The target is phosphoheptose isomerase from Neisseria meningitidis: MTTLQERVAAHFAESIRAKQEAGKVLVEPTVQAAELMLQCLMNDGKILACGNGGSAADAQHFAAEMTGRFEKERMELAAVALTTDTSALTAIGNDYGFDHVFSKQVRALGRAGDVLVGISTSGNSANVIEAVKAAHERDMHVIALTGRDGGKIAAILKDTDVLLNVPHPRTARIQENHILLIHAMCDCIDSVLLEGM

The starting design is a 78-residue minibinder: MSKKVRKKKKELEKLGKEAIKRFKKFLKDFQKKNKDPNSPETVKRLKRMDKNFKKFVKRQREMLVRKAEREDEEERAA

Predicted structure:
């Protein structure tokens, strides 16, 4: 029987190991994702972000880092989370099904050259899968933050998309890494836009 | 405008020019990575990125000057 102190300590140890393993494979794809977003933002495009539960919070966190700032004072960058308009979520969910709560918004708002950031710890969230399909129909690019083996989302990505898969089975560890990747991408973008200023 | 703010404005102009030069180098790296680096579509996208970054630098510099002006006014009022 483990104590509560031992349970907490194990979370820290597991988180460290998960980040070490993710770091072995995610440095280059994270740079690629940041570069894709820079191309989008500097070509009059915008970023749309979506996810469920804790990944909805991550989508909003990312969008806020862009429209507000990450760390350094800077001008706004175009990003919108698709997780915050409860009228849209409830109306689409009620009238068309919850699988379409993001994809219908992507079809309405997405334009060619825009980027969708889709966040799914399982890689199998139906409404994120539908958002990815809708993004492709609109000639958008996709950055997918996934976990485990990347699931169905990884399988439907195109060569011009970017997969950021955290190779770990536990949702809590995957989400810790997703927020790390969000911060890393923001830092990469800010570094290119703001260095020296 | 105070001497302090005027000096800051000149510093930001210099840093802005340096940022534009670094971003041009970054754009050349993007061009090399592109599947068709000299296509009209690629060149057009890079030109638009360059133009938009110059606008970003101008807005960024103006915002920082306004911040410096506010801080200077607050110091003189204190």
């Amino acid at each position: 029987m483990t104590t509560l102190q031992e349970r907490v300590a194990a979370h820290f140890a597991e988180s460290i190991r998960a980040k070490q393993e993710a770091g072995k494979v995610l440095v280059e794809p994270t740079v690629q994702a940041a570069e894709l977003m820079l191309q989008c933002l500097m070509n009059d495009g915008k970023i749309l972000a979506c996810g469920n539960g804790g990944s909805a919070a991550d989508a909003q966190h990312f969008a806020a880092e862009m429209t507000g700032r990450f760390e350094k004072e800077r001008m706004e960058l175009a990003a919108v989370a698709l997780t915050t308009d409860t009228s849209a979520l409830t109306a689409i969910g009620n009238d068309y099904g919850f699988d379409h709560v993001f994809s219908k918004q992507v079809r309405a708002l997405g334009r060619a050259g825009d980027v969708l950031v889709g966040i799914s710890t399982s890689g199998n969230s139906a409404n994120v899968i539908e958002a990815v399909k809708a993004a492709h129909e609109r000639d958008m690019h996709v950055i997918a933050l996934t976990g485990r083996d990347g699931g169905k989302i990884a399988a439907i990505l195109k060569d011009t998309d970017v997969l950021l898969n955290v190779p770990h089975p536990r949702t809590a560890r995957i989400q810790e890494n997703h927020i790390l990747l969000i911060h890393a991408m923001c830092d990469c973008i800010d570094s290119v836009l703001l260095e020296g200023m | 405008m105070s001497k302090k703010v005027r000096k800051k404005k000149k510093e930001l102009e210099k840093l802005g020019k340096e940022a534009i030069k670094r971003f041009k180098k970054f754009l050349k790296d993007f061009q090399k990575k592109n599947k068709d680096p000299n296509s009209p579509e690629t060149v057009k996208r890079l030109k638009r990125m360059d133009k938009n970054f110059k606008k970003f630098v101008k807005r960024q510099r103006e915002m920082l000057v306004r911040k410096a002006e506010r801080e200077d006014e607050e110091e003189r009022a204190a």

Two binder helices face a site made of three target segments: Glu35 to Asp44, mostly helical; the loop from Glu73 to Leu77; and the C-terminal stretch, where helical Val192, Leu193 and Leu194 lead into a tail ending at Met197. All structures are computed, and each outcome comes from comparing predicted interfaces rather than from measurement. The best design so far is called the incumbent.

## Round 1

Q: What would you expect F53H to do to binding strength, if anything?

A: Strengthen it, by prediction, and this variant becomes the incumbent. Binder Phe53, on helix 2, rests against target Met42 and Leu193. Histidine gives up Met42 but keeps Leu193 and hydrogen-bonds to its backbone. That bond, which a phenyl ring cannot make, plausibly explains the gain.

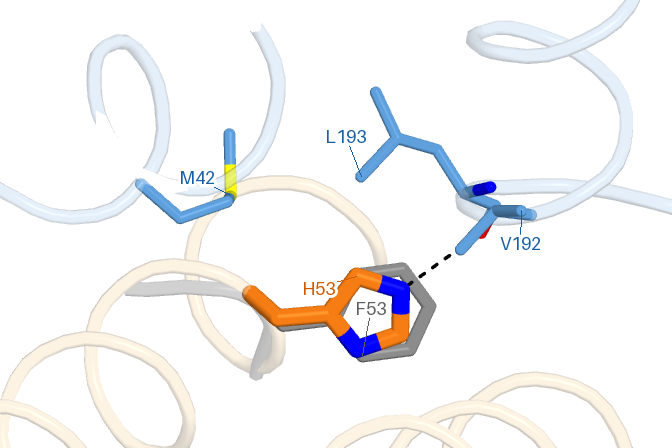
F53H near target Met42, Val192 and Leu193, with the old side chain gray, the new one orange and target residues blue. Only one of the repeated predictions is pictured each time, with dashes for its possible hydrogen bonds; a bond that most other predictions lack is treated as absent in the text.

## Round 2

Q: In your opinion, does A19L push affinity up or down?

A: Slightly down in the model, so the incumbent stays. Binder Ala19, on helix 1, only grazes the target, whereas leucine reaches its Leu193, Leu194 and Met197. However, binder Leu15 and Arg22 lose packing against the tail, suggesting that the extra bulk displaces neighboring contacts.

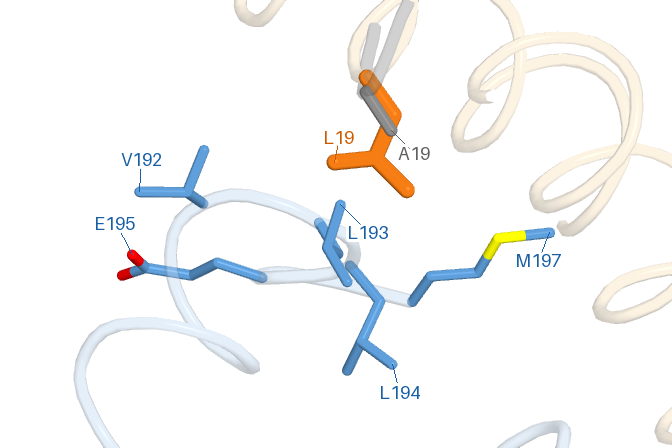
A19L beside target Leu193, Leu194 and Met197.

## Round 3

Q: Can the R45G+V57I+R59M variant out-bind the incumbent?

A: No, it is predicted to tie and is set aside. On helix 2, Gly45 loses arginine's hydrogen bond to target Gln39, Ile57 still meets target Met197, and Met59 keeps target Met75 but forfeits the salt bridge to Glu76. A new bridge from binder Arg22 to target Glu195 may compensate.

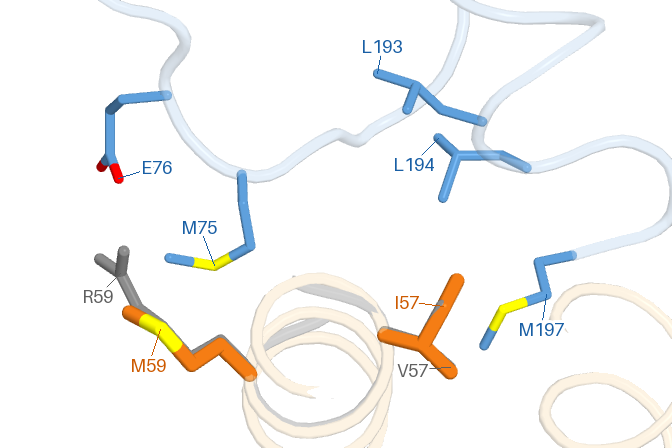
V57I and R59M with target Met75, Glu76 and Met197.

## Round 4

Q: Is L15W likely to make the binder stickier?

A: No, less sticky by prediction, so leucine stays. Binder Leu15, on helix 1, lies against target Gly196 and Met197. Tryptophan adds target Leu194 and a hydrogen bond to the Glu195 backbone. Meanwhile binder His53 loses its bond to target Leu193, which may outweigh those additions.

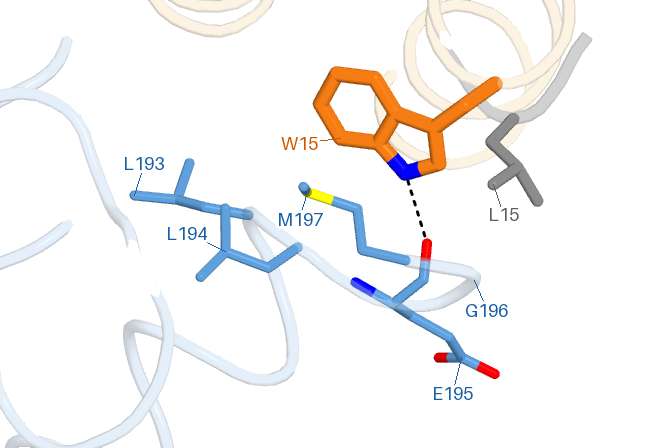
L15W against target Leu193 through Met197.

## Round 5

Q: What, if anything, should V57L do to binding strength?

A: Probably nothing, the model says, and the incumbent stands. Binder Val57 sits against target Met197, while leucine only skims that residue, Leu193 and Leu194. Elsewhere, binder Arg22 exchanges its hydrogen bond to target Glu195 for a salt bridge. The small shifts appear to cancel.

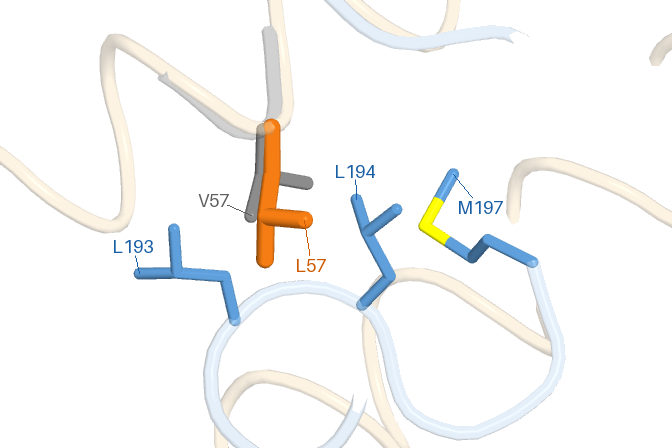
V57L near target Leu193, Leu194 and Met197.

## Round 6

Q: Would you say L15G moves affinity up or down?

A: Neither direction, it seems from the prediction, and the edit is not kept. Without a side chain, binder position 15 merely brushes target Gly196 and Met197. Binder Ala19 and Arg22 gain contacts nearby, so leucine's contribution looks modest or replaceable.

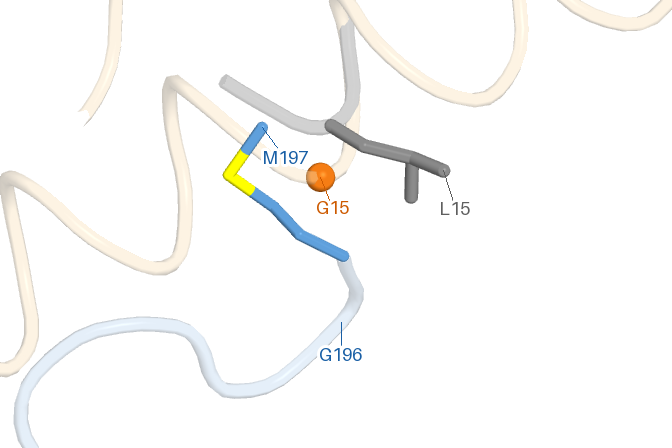
L15G beside target Gly196 and Met197.

## Round 7

Q: Can R45L+N52Y+H53W bind more tightly than the incumbent?

A: No, it is predicted to fall far short and is dropped. All three binder positions still touch the target but lose their hydrogen bonds to it: 45 to Gln39, 52 to Asp44 and the Met42 backbone, and 53 to the Leu193 backbone. Trading well-placed polar groups for hydrophobic bulk is a likely cause, though no single edit can be blamed.

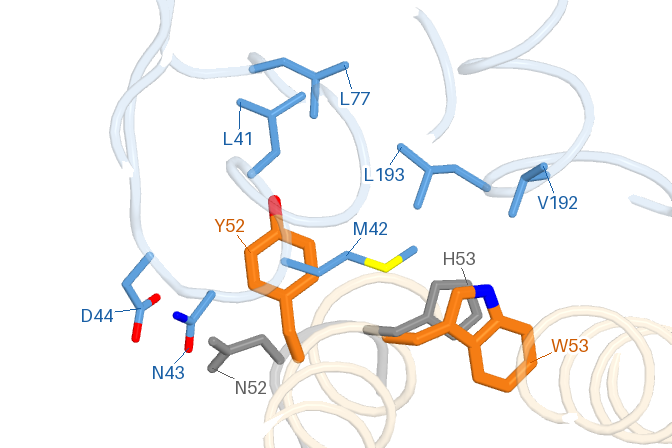
N52Y and H53W with target Leu41, Met42, Asp44 and Leu193.

## Round 8

Q: Is N34Q likely to make the binder stickier toward the target?

A: Yes, it is predicted to be stickier, and it becomes the incumbent. Binder Asn34 lies in a loop with no consistent target contact, and the longer glutamine only just reaches target Gln39. The contacts do not explain this gain.

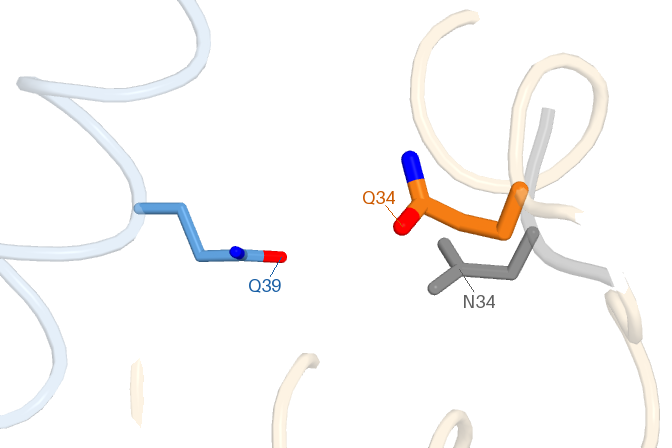
N34Q near target Gln39.

## Round 9

Q: What do you expect R45M to do to the strength of binding?

A: Probably nothing, as computed, so the incumbent remains. At binder position 45, methionine loses arginine's hydrogen bond to target Gln39 and its packing against Asn43. It still leans on Gln39 and bonds to Asn43 through its own backbone, so arginine's charged tip seems dispensable.

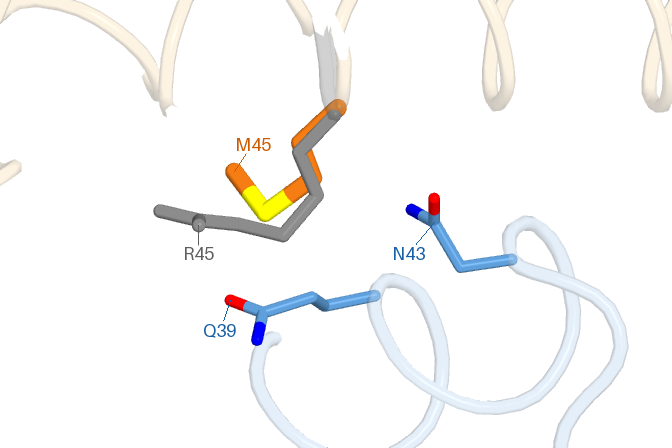
R45M beside target Gln39 and Asn43.

## Round 10

Q: Which way do you think G16V+F56W+M63Q pushes affinity?

A: Far down in the prediction, and the edits are discarded. Binder Val16 gains a firmer contact with target Met197. Binder Phe56 already nestles among target Met75, Leu77, Leu193 and Leu194, and tryptophan adds Met42, Arg74 and a bond to the Glu76 backbone. Binder Gln63 trades methionine's packing against target Glu73 and Arg74 for a hydrogen bond to Glu73. Crowding or lost nonpolar contact might be responsible, but the edits are not separated.

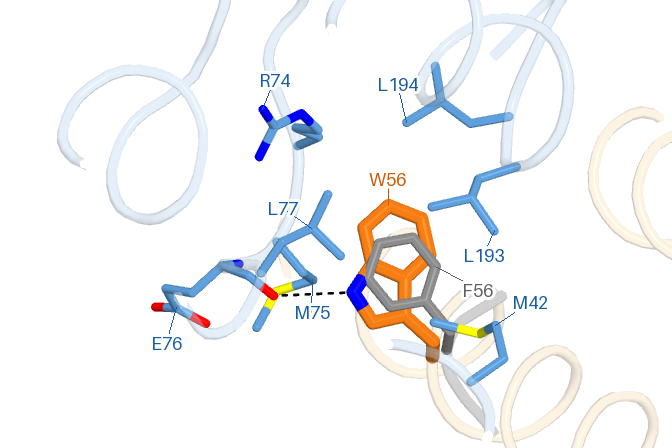
F56W among target Met42, Met75, Leu77, Leu193 and Leu194.

## Round 11

Q: With binder Gln34 now in place, can L15G out-bind the incumbent?

A: No, the model gives a tie, and leucine is retained. In this incumbent, binder Leu15 makes only glancing contact with target Gly196 and Met197, as does glycine. There is apparently little to lose.

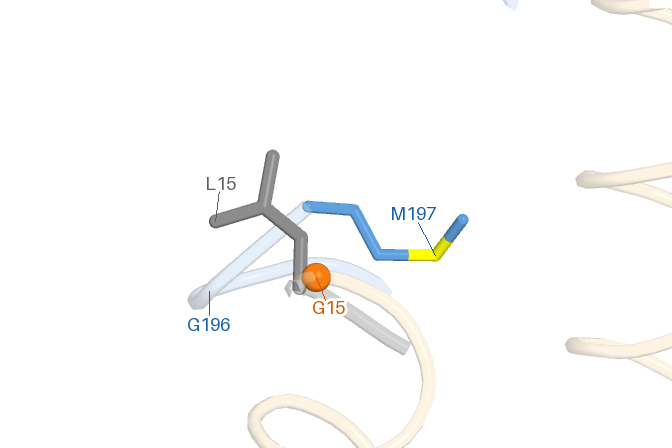
L15G with target Gly196 and Met197.

## Round 12

Q: Is R22H+R45M+V57I likely to give a stickier binder?

A: Yes, slightly stickier by prediction, and all three edits are carried forward. Binder His22 stays against target Glu195 without arginine's bond to its backbone. Binder Met45 keeps only packing with target Gln39, and binder Ile57 keeps target Met197, which binder Arg61 now also touches. Better cover for that methionine may help, but no edit earns individual credit.

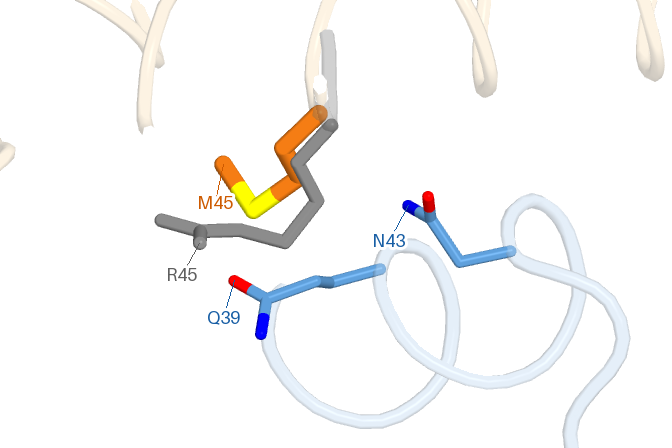
R45M near target Gln39 and Asn43.

## Round 13

Q: What effect on binding would you expect from G16M+A19Y+F26L?

A: A large predicted weakening, so the incumbent holds. On helix 1, Met16 finds no steady partner, while Tyr19 spreads along the target's tail and bonds to the Leu194 backbone. Binder Phe26 spans target Glu35, Leu38 and Val192, but leucine reaches only Val192. Losing that ring may hurt, as may bulk at 19, which would echo round 2.

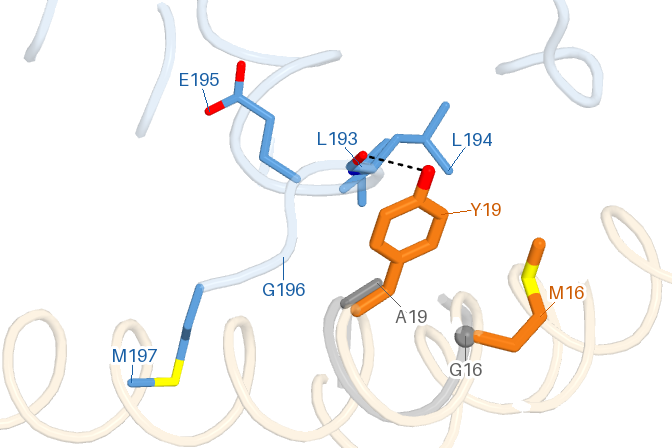
A19Y and G16M by target Leu193 through Met197.

## Round 14

Q: In your view, does H53L send affinity up or down?

A: Down, according to the model, so histidine stays. Like the original phenylalanine, binder Leu53 touches target Met42 and Leu193 but cannot hydrogen-bond to the Leu193 backbone. Two nonpolar residues have now each trailed histidine, supporting the inference that this bond matters.

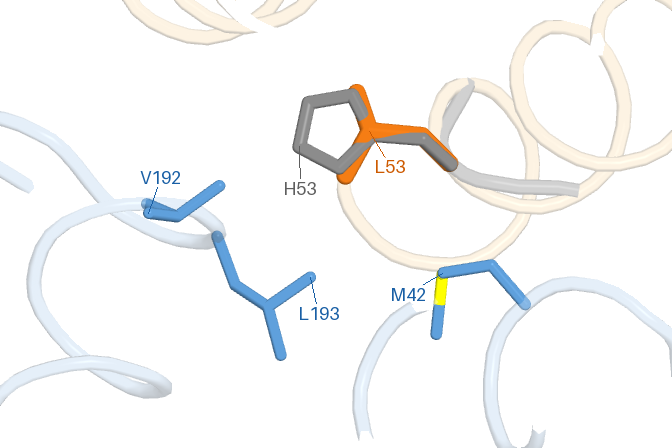
H53L beside target Met42, Val192 and Leu193.

## Round 15

Q: Can the M49H variant out-bind the incumbent?

A: No, it is computed to fall short and is not kept. Binder Met49, on helix 2, lies across target Gln39 and Met42. Histidine keeps both, adds Asn43 and bonds to the Gln39 backbone, but binder Phe30, Met45 and Arg61 lose contacts. A flexible, nonpolar chain seems to suit this spot better than a polar ring.

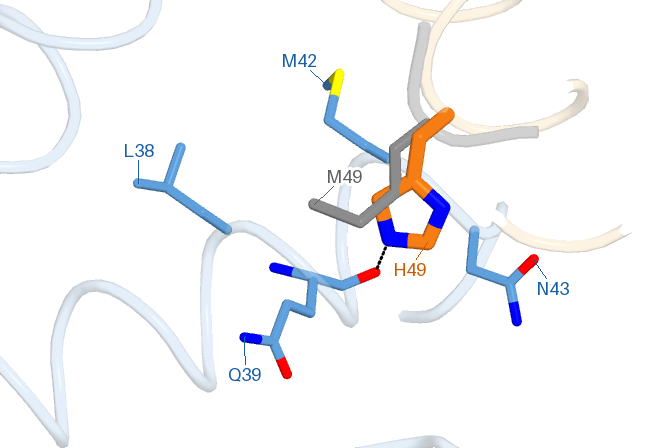
M49H with target Leu38, Gln39, Met42 and Asn43.

## Round 16

Q: Is K67R likely to make the binder any stickier?

A: No, predicted binding is essentially unchanged, and lysine stays. At binder position 67, on helix 2, either residue forms a salt bridge with target Glu73, so either positive group appears to serve.

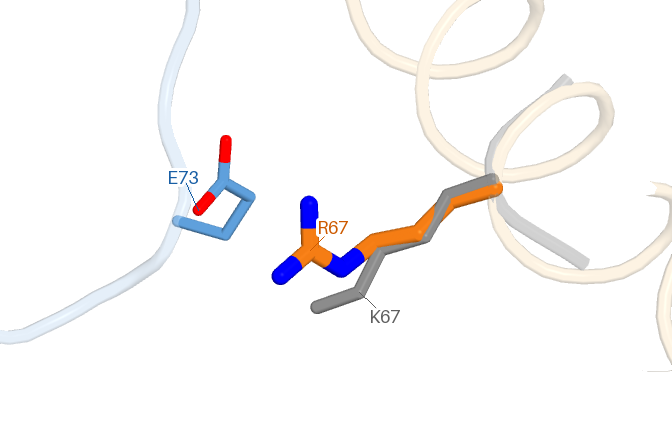
K67R facing target Glu73.

## Round 17

Q: What would you expect M49D to do to binding strength?

A: Weaken it greatly, by prediction, and the edit is rejected. The model cannot place this variant reliably, so its contacts are unknown. Aspartate is short and charged, and presumably cannot replace binder Met49 against target Gln39 and Met42.

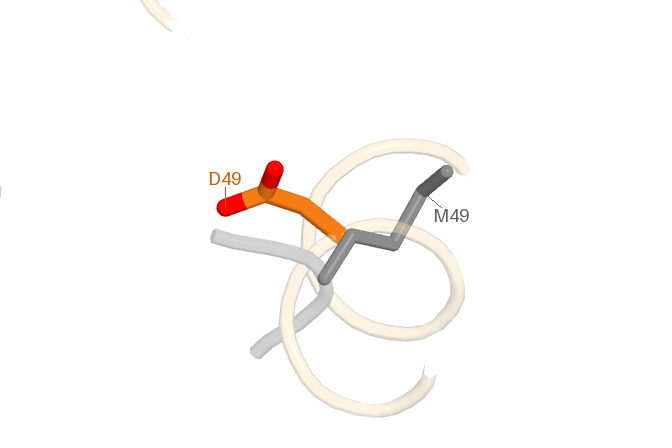
M49D, with the old binder laid onto the new pose and no target residue close enough to draw.

## The overall best

The best design comes from round 12: MSKKVRKKKKELEKLGKEAIKHFKKFLKDFQKKQKDPNSPETVKMLKRMDKNHKKFIKRQREMLVRKAEREDEEERAA

It carries R22H+N34Q+R45M+F53H+V57I, ranks far above the start and has a confidently predicted interface.

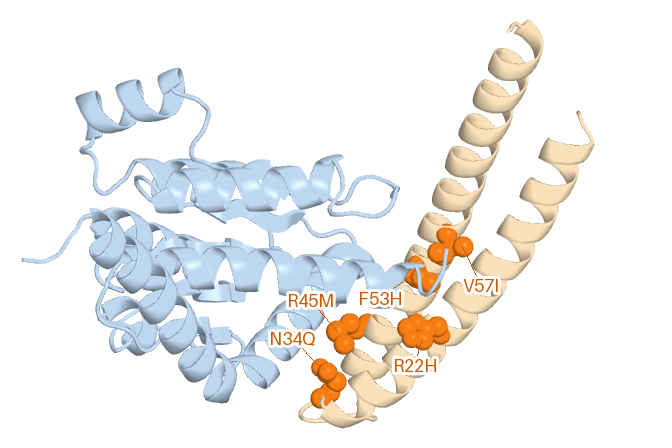
The final complex, with the target pale blue, the binder pale orange and side chains that differ from the start as orange spheres.

## What this target wants

The predictions favor a nonpolar core: binder Phe23, Phe26 and Phe30 over the target's Glu35 to Gln39 stretch and Val192, binder Met49 on target Met42, and binder Phe56 between target Met75 and Leu193. Of these, only Met49 is tested alone, and both polar replacements fare worse.

They also favor polar side chains that reach the target's backbone, most clearly binder His53 at target Leu193. Binder Asn52 and Gln60 make similar bonds, while binder Arg48, Arg59 and Lys67 pair with target Asp44, Glu76 and Glu73. Glutamine is preferred to asparagine at binder position 34, for unclear reasons.

Binder positions 45 and 57 tolerate some variation, and 15 can shrink to glycine. The predictions argue against tryptophan at 15, bulk at 19 and nonpolar residues at 53. Less certainly, since the evidence comes from combined edits, they discourage enlarging 52 or 56 and removing the ring at 26.